The target was the GST C-terminal domain of glutathione S-transferase omega-like 2 from Schizosaccharomyces pombe.

Target sequence: PSSLRTKIDELNDYFYDTVNNGVYKTGFATTAEAYEKNVRVVFQGLDRLEQVLKESKGPFLLGDHLTETDVRLYTTIVRFDPVYVQHFKCNIGTIRHNYPHINQWLKRLYWKHPAFHETTDFKHIKCHY

Starting nanobody, numbered sequentially along the chain: QVQLVESGGGLVQAGGSLRLSCAVSGRTSSIFIMGWFRQAPGKEREFVAGILAEIGGSYVADSAKGRFTISRDNAKNSVYLQMDSLKPEDTALYYCAAKAKDSSIPGFTPEAVNYWGQGTQVTVSS

Here is the predicted structure of the unmutated complex.
């Protein structure tokens, strides 16, 4: 049904705007006011993502099926603690300490799905330490 | 210990194109963000575009979106600003800028920038 697809698309756009692009809006903010607004929006997005994963009926964001939404979010979340917290100052909290369902989801994708494990470039992530 | 040298500025007709280059030397591994700011006479220095030095994500100011593209060539230690569809209001002194990995200042404001070039003039005539 078109209404269900519209709701799914709204959720995908929400996470793109708040999380995937939100870390860039925070890191490239040109005023203190913009930084403070943008960093709060990122964590509002993470709060909602945490709740969606807590309520999911399966191992993925939308249940038992891996979708493009999981893939897109993975690319930002895998970098969040080592890159965006430290260097973009997206630092109200961390995935590891403040978002247990996101953290479990990240670990499942990295360790149990070879496509994610094989495409994660920890060398580049570690170079930011 | 990082040095930034801009080139490619000049006089161009409205609707034209220019490509600015920024050569980067010194301790380039210490750089987190490279980018471009501009300053028109009587105005404050404003952000134009930025790029993450190693992983390549970029961000372009709303005033330049769709017209300007930032890119990098790590082999040449260079960052480029391709400027298309130029308008007279793009007339400004354009500065290459770099932010270090160990900076504690959030964002990419002039205050957060650790290294500046000397600037290259872009003049767009009607």
């Amino acid at each position: 049904p078109s209404s269900l697809r519209t709701k799914i698309d709204e959720l995908n756009d929400y996470f793109y705007d708040t999380v995937n692009n939100g870390v860039y809006k925070t890191g490239f903010a040109t005023t203190a006011e913009a930084y403070e607004k943008n960093v709060r929006v990122v964590f509002q997005g993470l709060d909602r993502l945490e709740q969606v994963l807590k309520e999911s009926k399966g191992p993925f964001l939308l249940g038992d099926h891996l979708t493009e939404t999981d893939v897109r979010l993975y690319t930002t979340i895998v970098r969040f603690d080592p890159v965006y917290v430290q260097h973009f100052k997206c630092n109200i909290g961390t995935i590891r300490h403040n978002y247990p369902h996101i953290n479990q989801w990240l670990k499942r994708l990295y360790w149990k799905h070879p496509a994610f494990h094989e495409t994660t470039d920890f060398k580049h992530i570690k170079c930011h330490y | 210990q990082v040095q930034l040298v801009e080139s490619g500025g000049g006089l161009v007709q409205a609707g034209g194109s220019l490509r600015l280059s920024c050569a980067v030397s010194g301790r380039t591994s210490s750089i987190f963000i490279m980018g471009w700011f501009r300053q028109a006479p009587g105005k404050e220095r404003e952000f134009v575009a930025g790029i993450l030095a190693e992983i390549g994500g970029s961000y372009v100011a709303d005033s330049a979106k769709g017209r300007f593209t930032i890119s990098r060539d790590n082999a040449k230690n260079s960052v480029y600003l391709q400027m298309d569809s130029l308008k007279p209001e793009d007339t400004a002194l354009y500065y290459c800028a770099a932010k270090a990995k160990d900076s504690s200042i959030p964002g990419f404001t002039p205050e957060a920038v650790n290294y500046w070039g000397q600037g290259t003039q872009v003049t767009v005539s009607s």

All structures and binding outcomes described here were computed from models of the complex, and none was measured.

## Design 1: P106Y

P106Y, in the binder's CDR3, made predicted binding weaker. In the starting design, the first incumbent, Pro106 rested against the target's Tyr35 and Lys89. With tyrosine there, the model could not place the binder reliably. Proline offers a compact nonpolar ring and restricts the backbone, so a large, more mobile replacement may have disturbed both the fit and the shape of the loop.

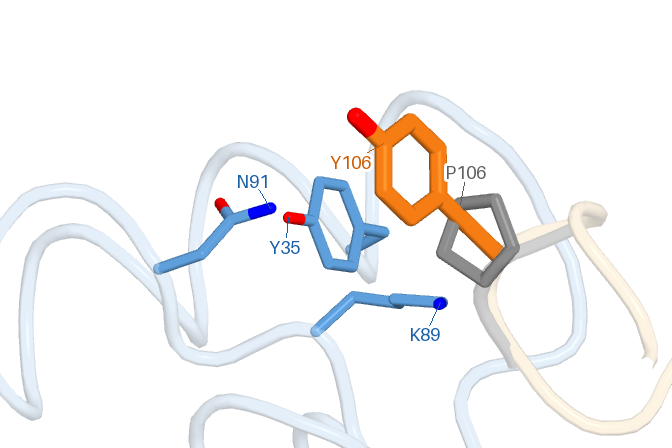
P106Y beside target Tyr35, Lys89 and Asn91, with the old side chain in gray, the new one in orange and the target's residues in blue. Only one of the repeated predictions is pictured each time, with dashes for its possible hydrogen bonds; the text goes by what most predictions agree on, which may be fewer bonds.

## Design 2: I33P+Y59D

With I33P+Y59D, predicted affinity was lower. The binder's Ile33 in CDR1 and Tyr59 in CDR2 had both lain against target Phe28, and Tyr59 also met Lys25. No dependable arrangement emerged for the variant. Proline could have strained the backbone, while aspartate brought a charge toward a hydrophobic ring, but their effects could not be separated.

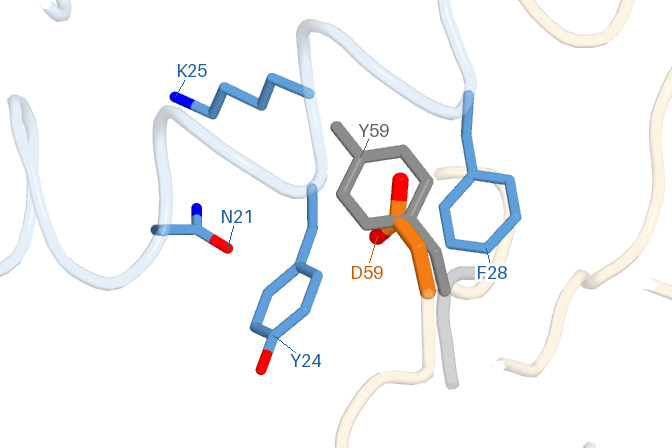
Y59D near target Asn21, Tyr24, Lys25 and Phe28.

## Design 3: G50I

The CDR2 mutation G50I left the nanobody less likely to bind, by the model. Gly50 had only grazed target Phe28, and the isoleucine variant had no well-defined position on the target. Glycine's lack of a side chain may have been what left room for the phenyl ring. An apparent gap beside a hydrophobic residue cannot always be filled.

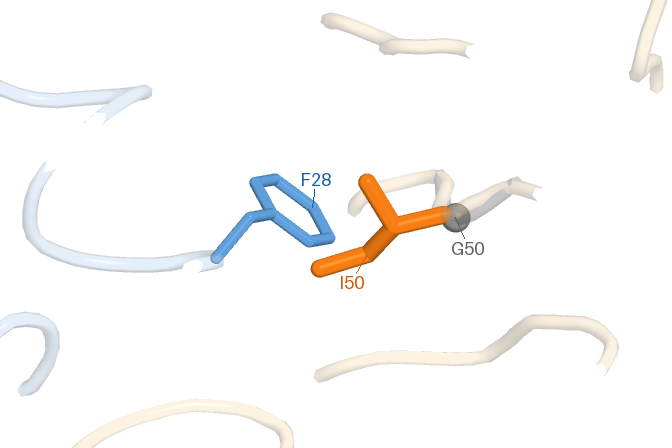
G50I next to target Phe28, with the variant laid onto the earlier design's pose.

## Design 4: Y59V

Computed binding went down with Y59V. The binder's tyrosine had spanned Lys25 and Phe28 on a target helix, whereas the valine variant yielded no trustworthy complex. Valine is hydrophobic but short, branched and without a polar tip, so nonpolar character alone seemed insufficient here.

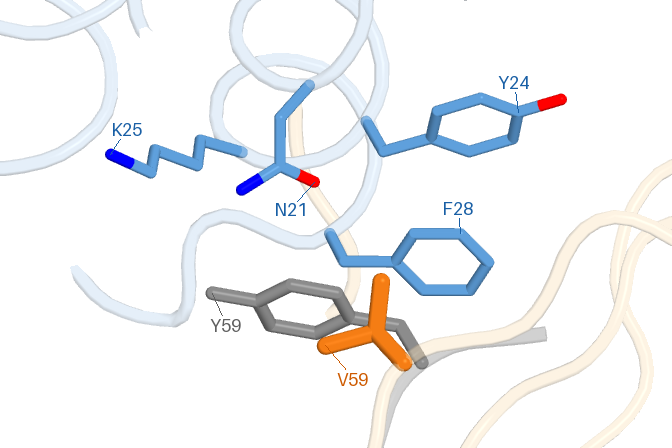
Y59V alongside target Asn21, Tyr24, Lys25 and Phe28.

## Design 5: Y59W

Y59W was expected to give a weaker binder. Tryptophan preserved an aromatic surface where Tyr59 had met the target's Lys25 and Phe28, yet the binding orientation became uncertain. Its broader double ring may have fitted poorly against the helix.

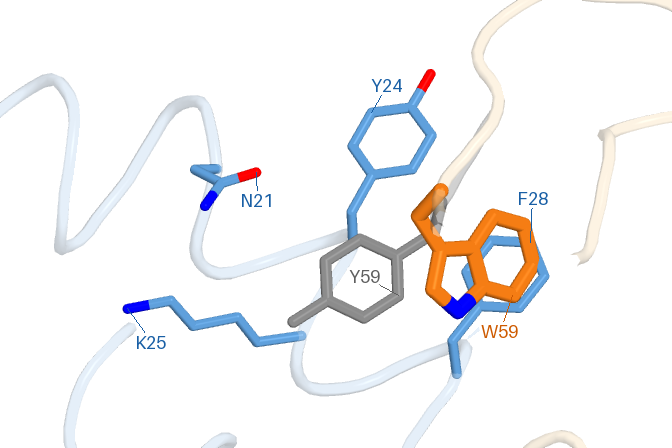
Y59W near target Tyr24, Lys25 and Phe28, with the variant superimposed on the earlier design's pose.

## Design 6: S103N+P106H

Predicted binding was weaker for the CDR3 pair S103N+P106H. The binder's Ser103 had hydrogen-bonded to target Lys89 through backbone, while Pro106 leaned on that lysine and Tyr35. The model found no convincing placement for the variant. A backbone bond can often survive a side-chain exchange, which made the loss of proline a plausible cause, though neither mutation was tested alone.

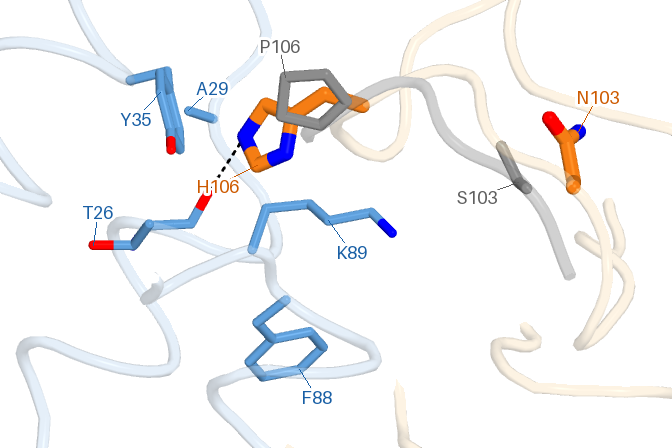
P106H and S103N with target Thr26, Ala29, Tyr35, Phe88 and Lys89.

## Design 7: L52Y

L52Y, in CDR2, lowered predicted affinity. Leu52 had nestled against the target's Tyr24 and Phe88, and its replacement left the complex poorly defined. Leucine can adjust its nonpolar branches to neighboring rings. The longer, rigid tyrosine may have crowded them or buried its hydroxyl without a partner.

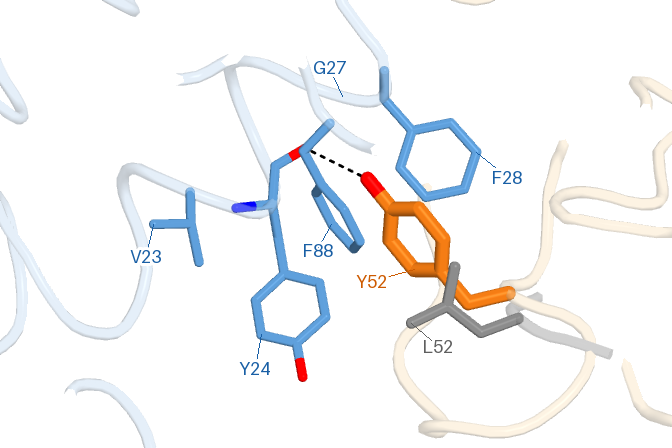
L52Y among target Val23, Tyr24, Gly27, Phe28 and Phe88.

## Design 8: Y59D+P106R

The combination Y59D+P106R was less likely to bind, according to the model. It replaced the binder's tyrosine at target Lys25 and Phe28, and its proline at Tyr35 and Lys89, with charged residues. No reliable pose resulted. Aspartate might have paired with Lys25, but any such benefit fell short, and arginine may have been repelled by Lys89. The share of each mutation remained unknown.

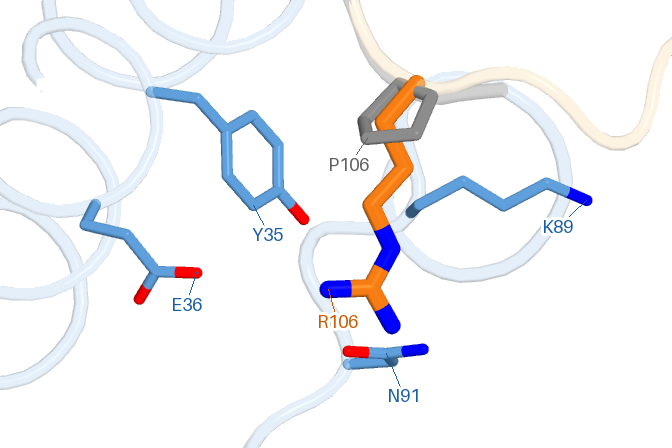
P106R near target Tyr35, Glu36, Lys89 and Asn91.

## Design 9: S104Y

After S104Y, computed binding went down. Ser104 in CDR3 had merely brushed target Lys89, yet the tyrosine variant could not be positioned with confidence. So light a contact explained little, although a bulky ring might have disturbed the loop between the binder's Ser103 and Pro106, both of which engaged that lysine.

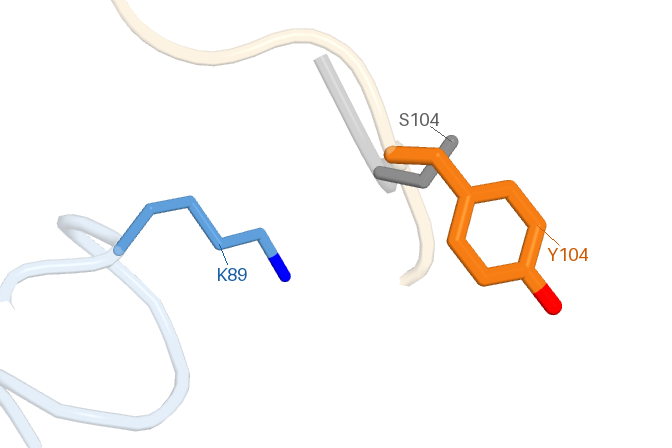
S104Y beside target Lys89.

## Design 10: Y59R

Y59R weakened predicted binding. Tyr59's contacts with target Lys25 and Phe28 gave way to an uncertain interface. Arginine can stack on an aromatic ring, but here it would also have put a positive charge near a lysine, a likely disadvantage.

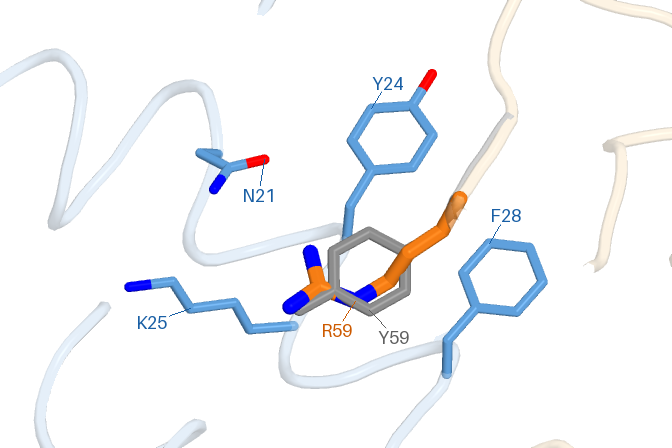
Y59R near target Tyr24, Lys25 and Phe28, with the variant overlaid on the earlier design's pose.

## Design 11: P106I

With P106I, the nanobody was expected to be a weaker binder. Isoleucine kept a nonpolar side chain where Pro106 had met target Tyr35 and Lys89, but the model settled on no credible complex. Since tyrosine had also fared poorly alone, as had histidine and arginine in pairs, proline's particular shape or backbone restraint seemed to matter more than hydrophobicity.

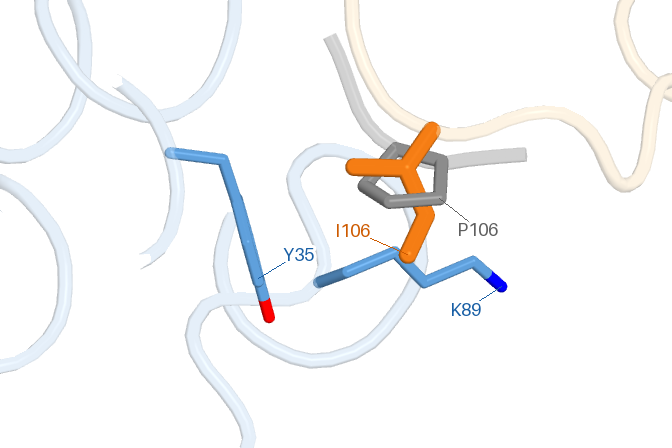
P106I beside target Tyr35 and Lys89.

## Design 12: I105Q+T109S

Predicted binding was much stronger with I105Q+T109S, both in CDR3, and this design became the incumbent. The binder's Ile105 had made no lasting target contact, while Gln105 just reached Lys89. Ser109 stayed against target Thr30, as Thr109 had. Elsewhere, the binder's Tyr59 added a contact with target Tyr24.

Glutamine may have suited a largely exposed position, or losing threonine's methyl group may have let the loop settle differently. These modest contact changes did not fully explain so large a gain, and neither mutation could be credited alone.

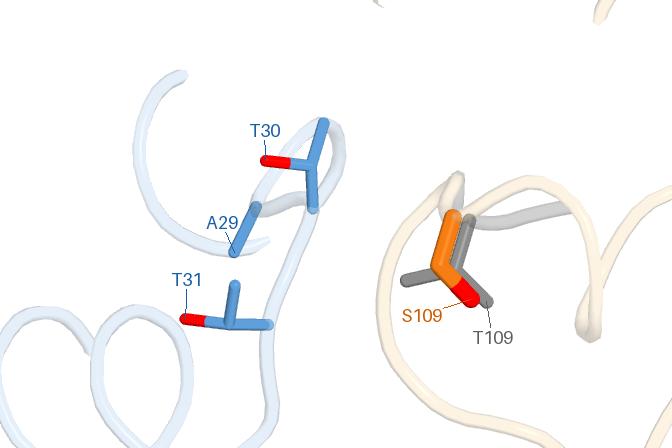
T109S near target Ala29, Thr30 and Thr31.

## Design 13: A53V

Adding A53V raised predicted affinity, and the mutation was carried into the new incumbent. Neither alanine nor valine at this CDR2 position touched the target consistently, so contacts did not account for the result. The branched side chain may have steadied the loop next to the binder's Leu52.

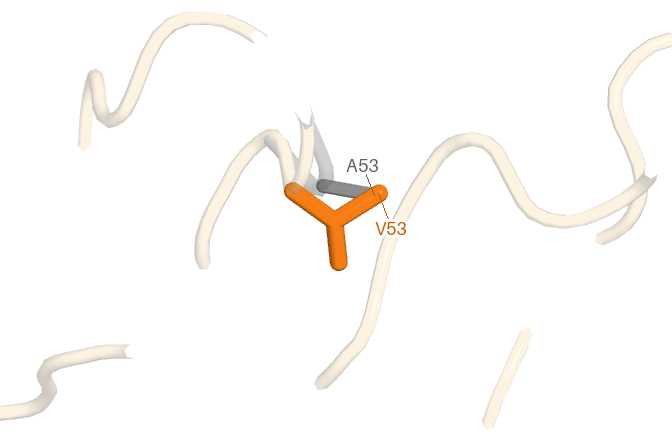
A53V, with no target residue close enough to be drawn.

## Design 14: S29F

S29F, in CDR1, made the nanobody more likely to bind, by the model, and joined the incumbent. Position 29 of the binder had no persistent target contact before or after, but the interface shifted. The binder's Ile55 gained a contact with target Tyr84, its Phe32 lost those with His87 and Phe88, and its Leu52 lost the one with Tyr24. The new ring perhaps acted indirectly, by altering how the binder's loops sat against one another.

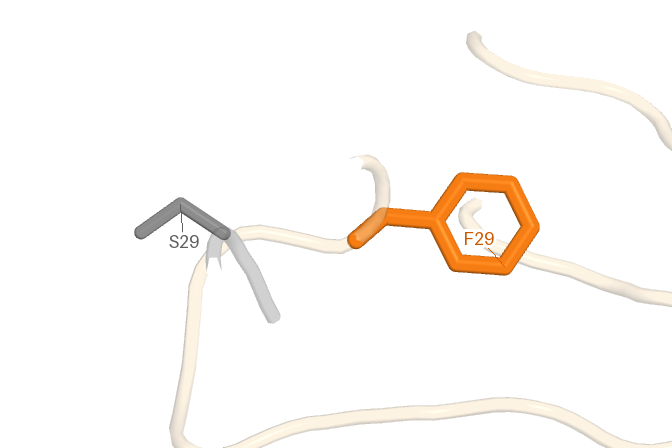
S29F, with the old binder laid onto the new pose and no target residue near enough to be drawn.

## Design 15: S58Y+Y59N

Computed binding stayed about the same with the CDR2 pair S58Y+Y59N, and the incumbent was kept. The binder's Ser58 had skimmed target Tyr24, and Tyr58 lightly touched both Tyr24 and Tyr129. Asn59 retained the contact with target Phe28 but gave up those Tyr59 had made with Tyr24 and Lys25.

Tyrosine was therefore not indispensable at position 59. The neighboring new ring may have compensated, neutral asparagine may have fitted better than the earlier replacements, or the mutations already adopted may have made the site more tolerant.

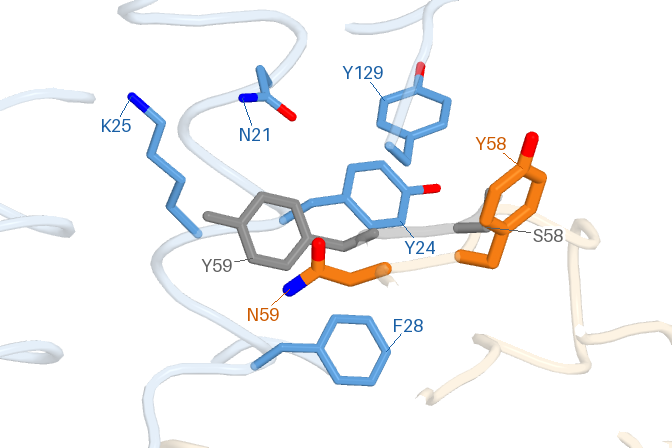
Y59N and S58Y with target Asn21, Tyr24, Lys25, Phe28 and Tyr129.

## Design 16: S103N+Q105I

S103N+Q105I left predicted affinity essentially unchanged, so neither mutation was adopted. The binder's Asn103 preserved the backbone hydrogen bond to target Lys89. Gln105 no longer had a stable contact in the incumbent, and the restored isoleucine only grazed that lysine. The binder's Leu52 also picked up target Val83.

Tolerance of asparagine pointed toward P106H as the difficulty in design 6, and tolerance of isoleucine toward T109S as the benefit in design 12. Both inferences were tentative, because these mutations came as a pair on a different background.

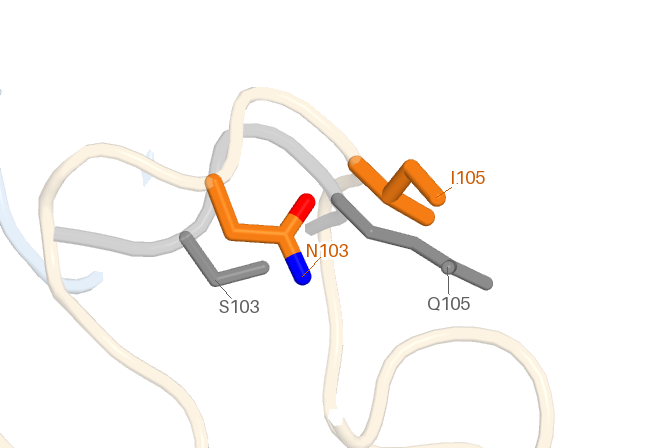
S103N and Q105I, with no target residue close enough to be drawn.

## The final design and the target's preferences

The best overall was design 14, carrying S29F+A53V+I105Q+T109S. Its predicted binding was far stronger than that of the starting nanobody, and its interface was modeled with confidence.

Final sequence: QVQLVESGGGLVQAGGSLRLSCAVSGRTFSIFIMGWFRQAPGKEREFVAGILVEIGGSYVADSAKGRFTISRDNAKNSVYLQMDSLKPEDTALYYCAAKAKDSSQPGFSPEAVNYWGQGTQVTVSS

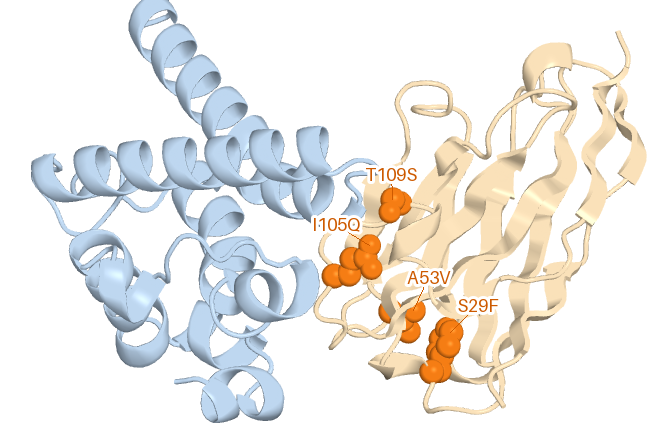
The whole final complex, with the target in pale blue, the binder in pale orange and the side chains that differ from the start as orange spheres.

The predictions favored a close-fitting hydrophobic and aromatic surround for target Phe28, supplied by the binder's Ile33, Phe47, Tyr59 and Phe108, with glycine kept at position 50. Aliphatic side chains served the target's other rings, with Ile33 and Leu52 on Phe88 and Ile55 on Tyr84. Tyr59 also covered target Tyr24 and Lys25, and asparagine matched it only in a design that included Tyr58.

In CDR3, the model favored backbone hydrogen bonds from Lys101, Ser103 and Phe108 to the target's His87, Lys89 and Ala29, respectively. It preferred proline at 106, against target Tyr35 and Lys89. The small Ser109 suited target Thr30, which the framework's Phe47 also touched, while position 105 accepted polar or nonpolar residues. Away from direct contact, the larger hydrophobic Phe29 and Val53 of the binder each improved predicted binding.

The predictions argued against replacing Pro106, against added bulk in the form of isoleucine at 50 or tyrosine at 52 or 104, and against valine, tryptophan or a charged residue at 59. Overall, they favored preserving the fit around target Phe28 and Lys89 while refining the loops that supported it.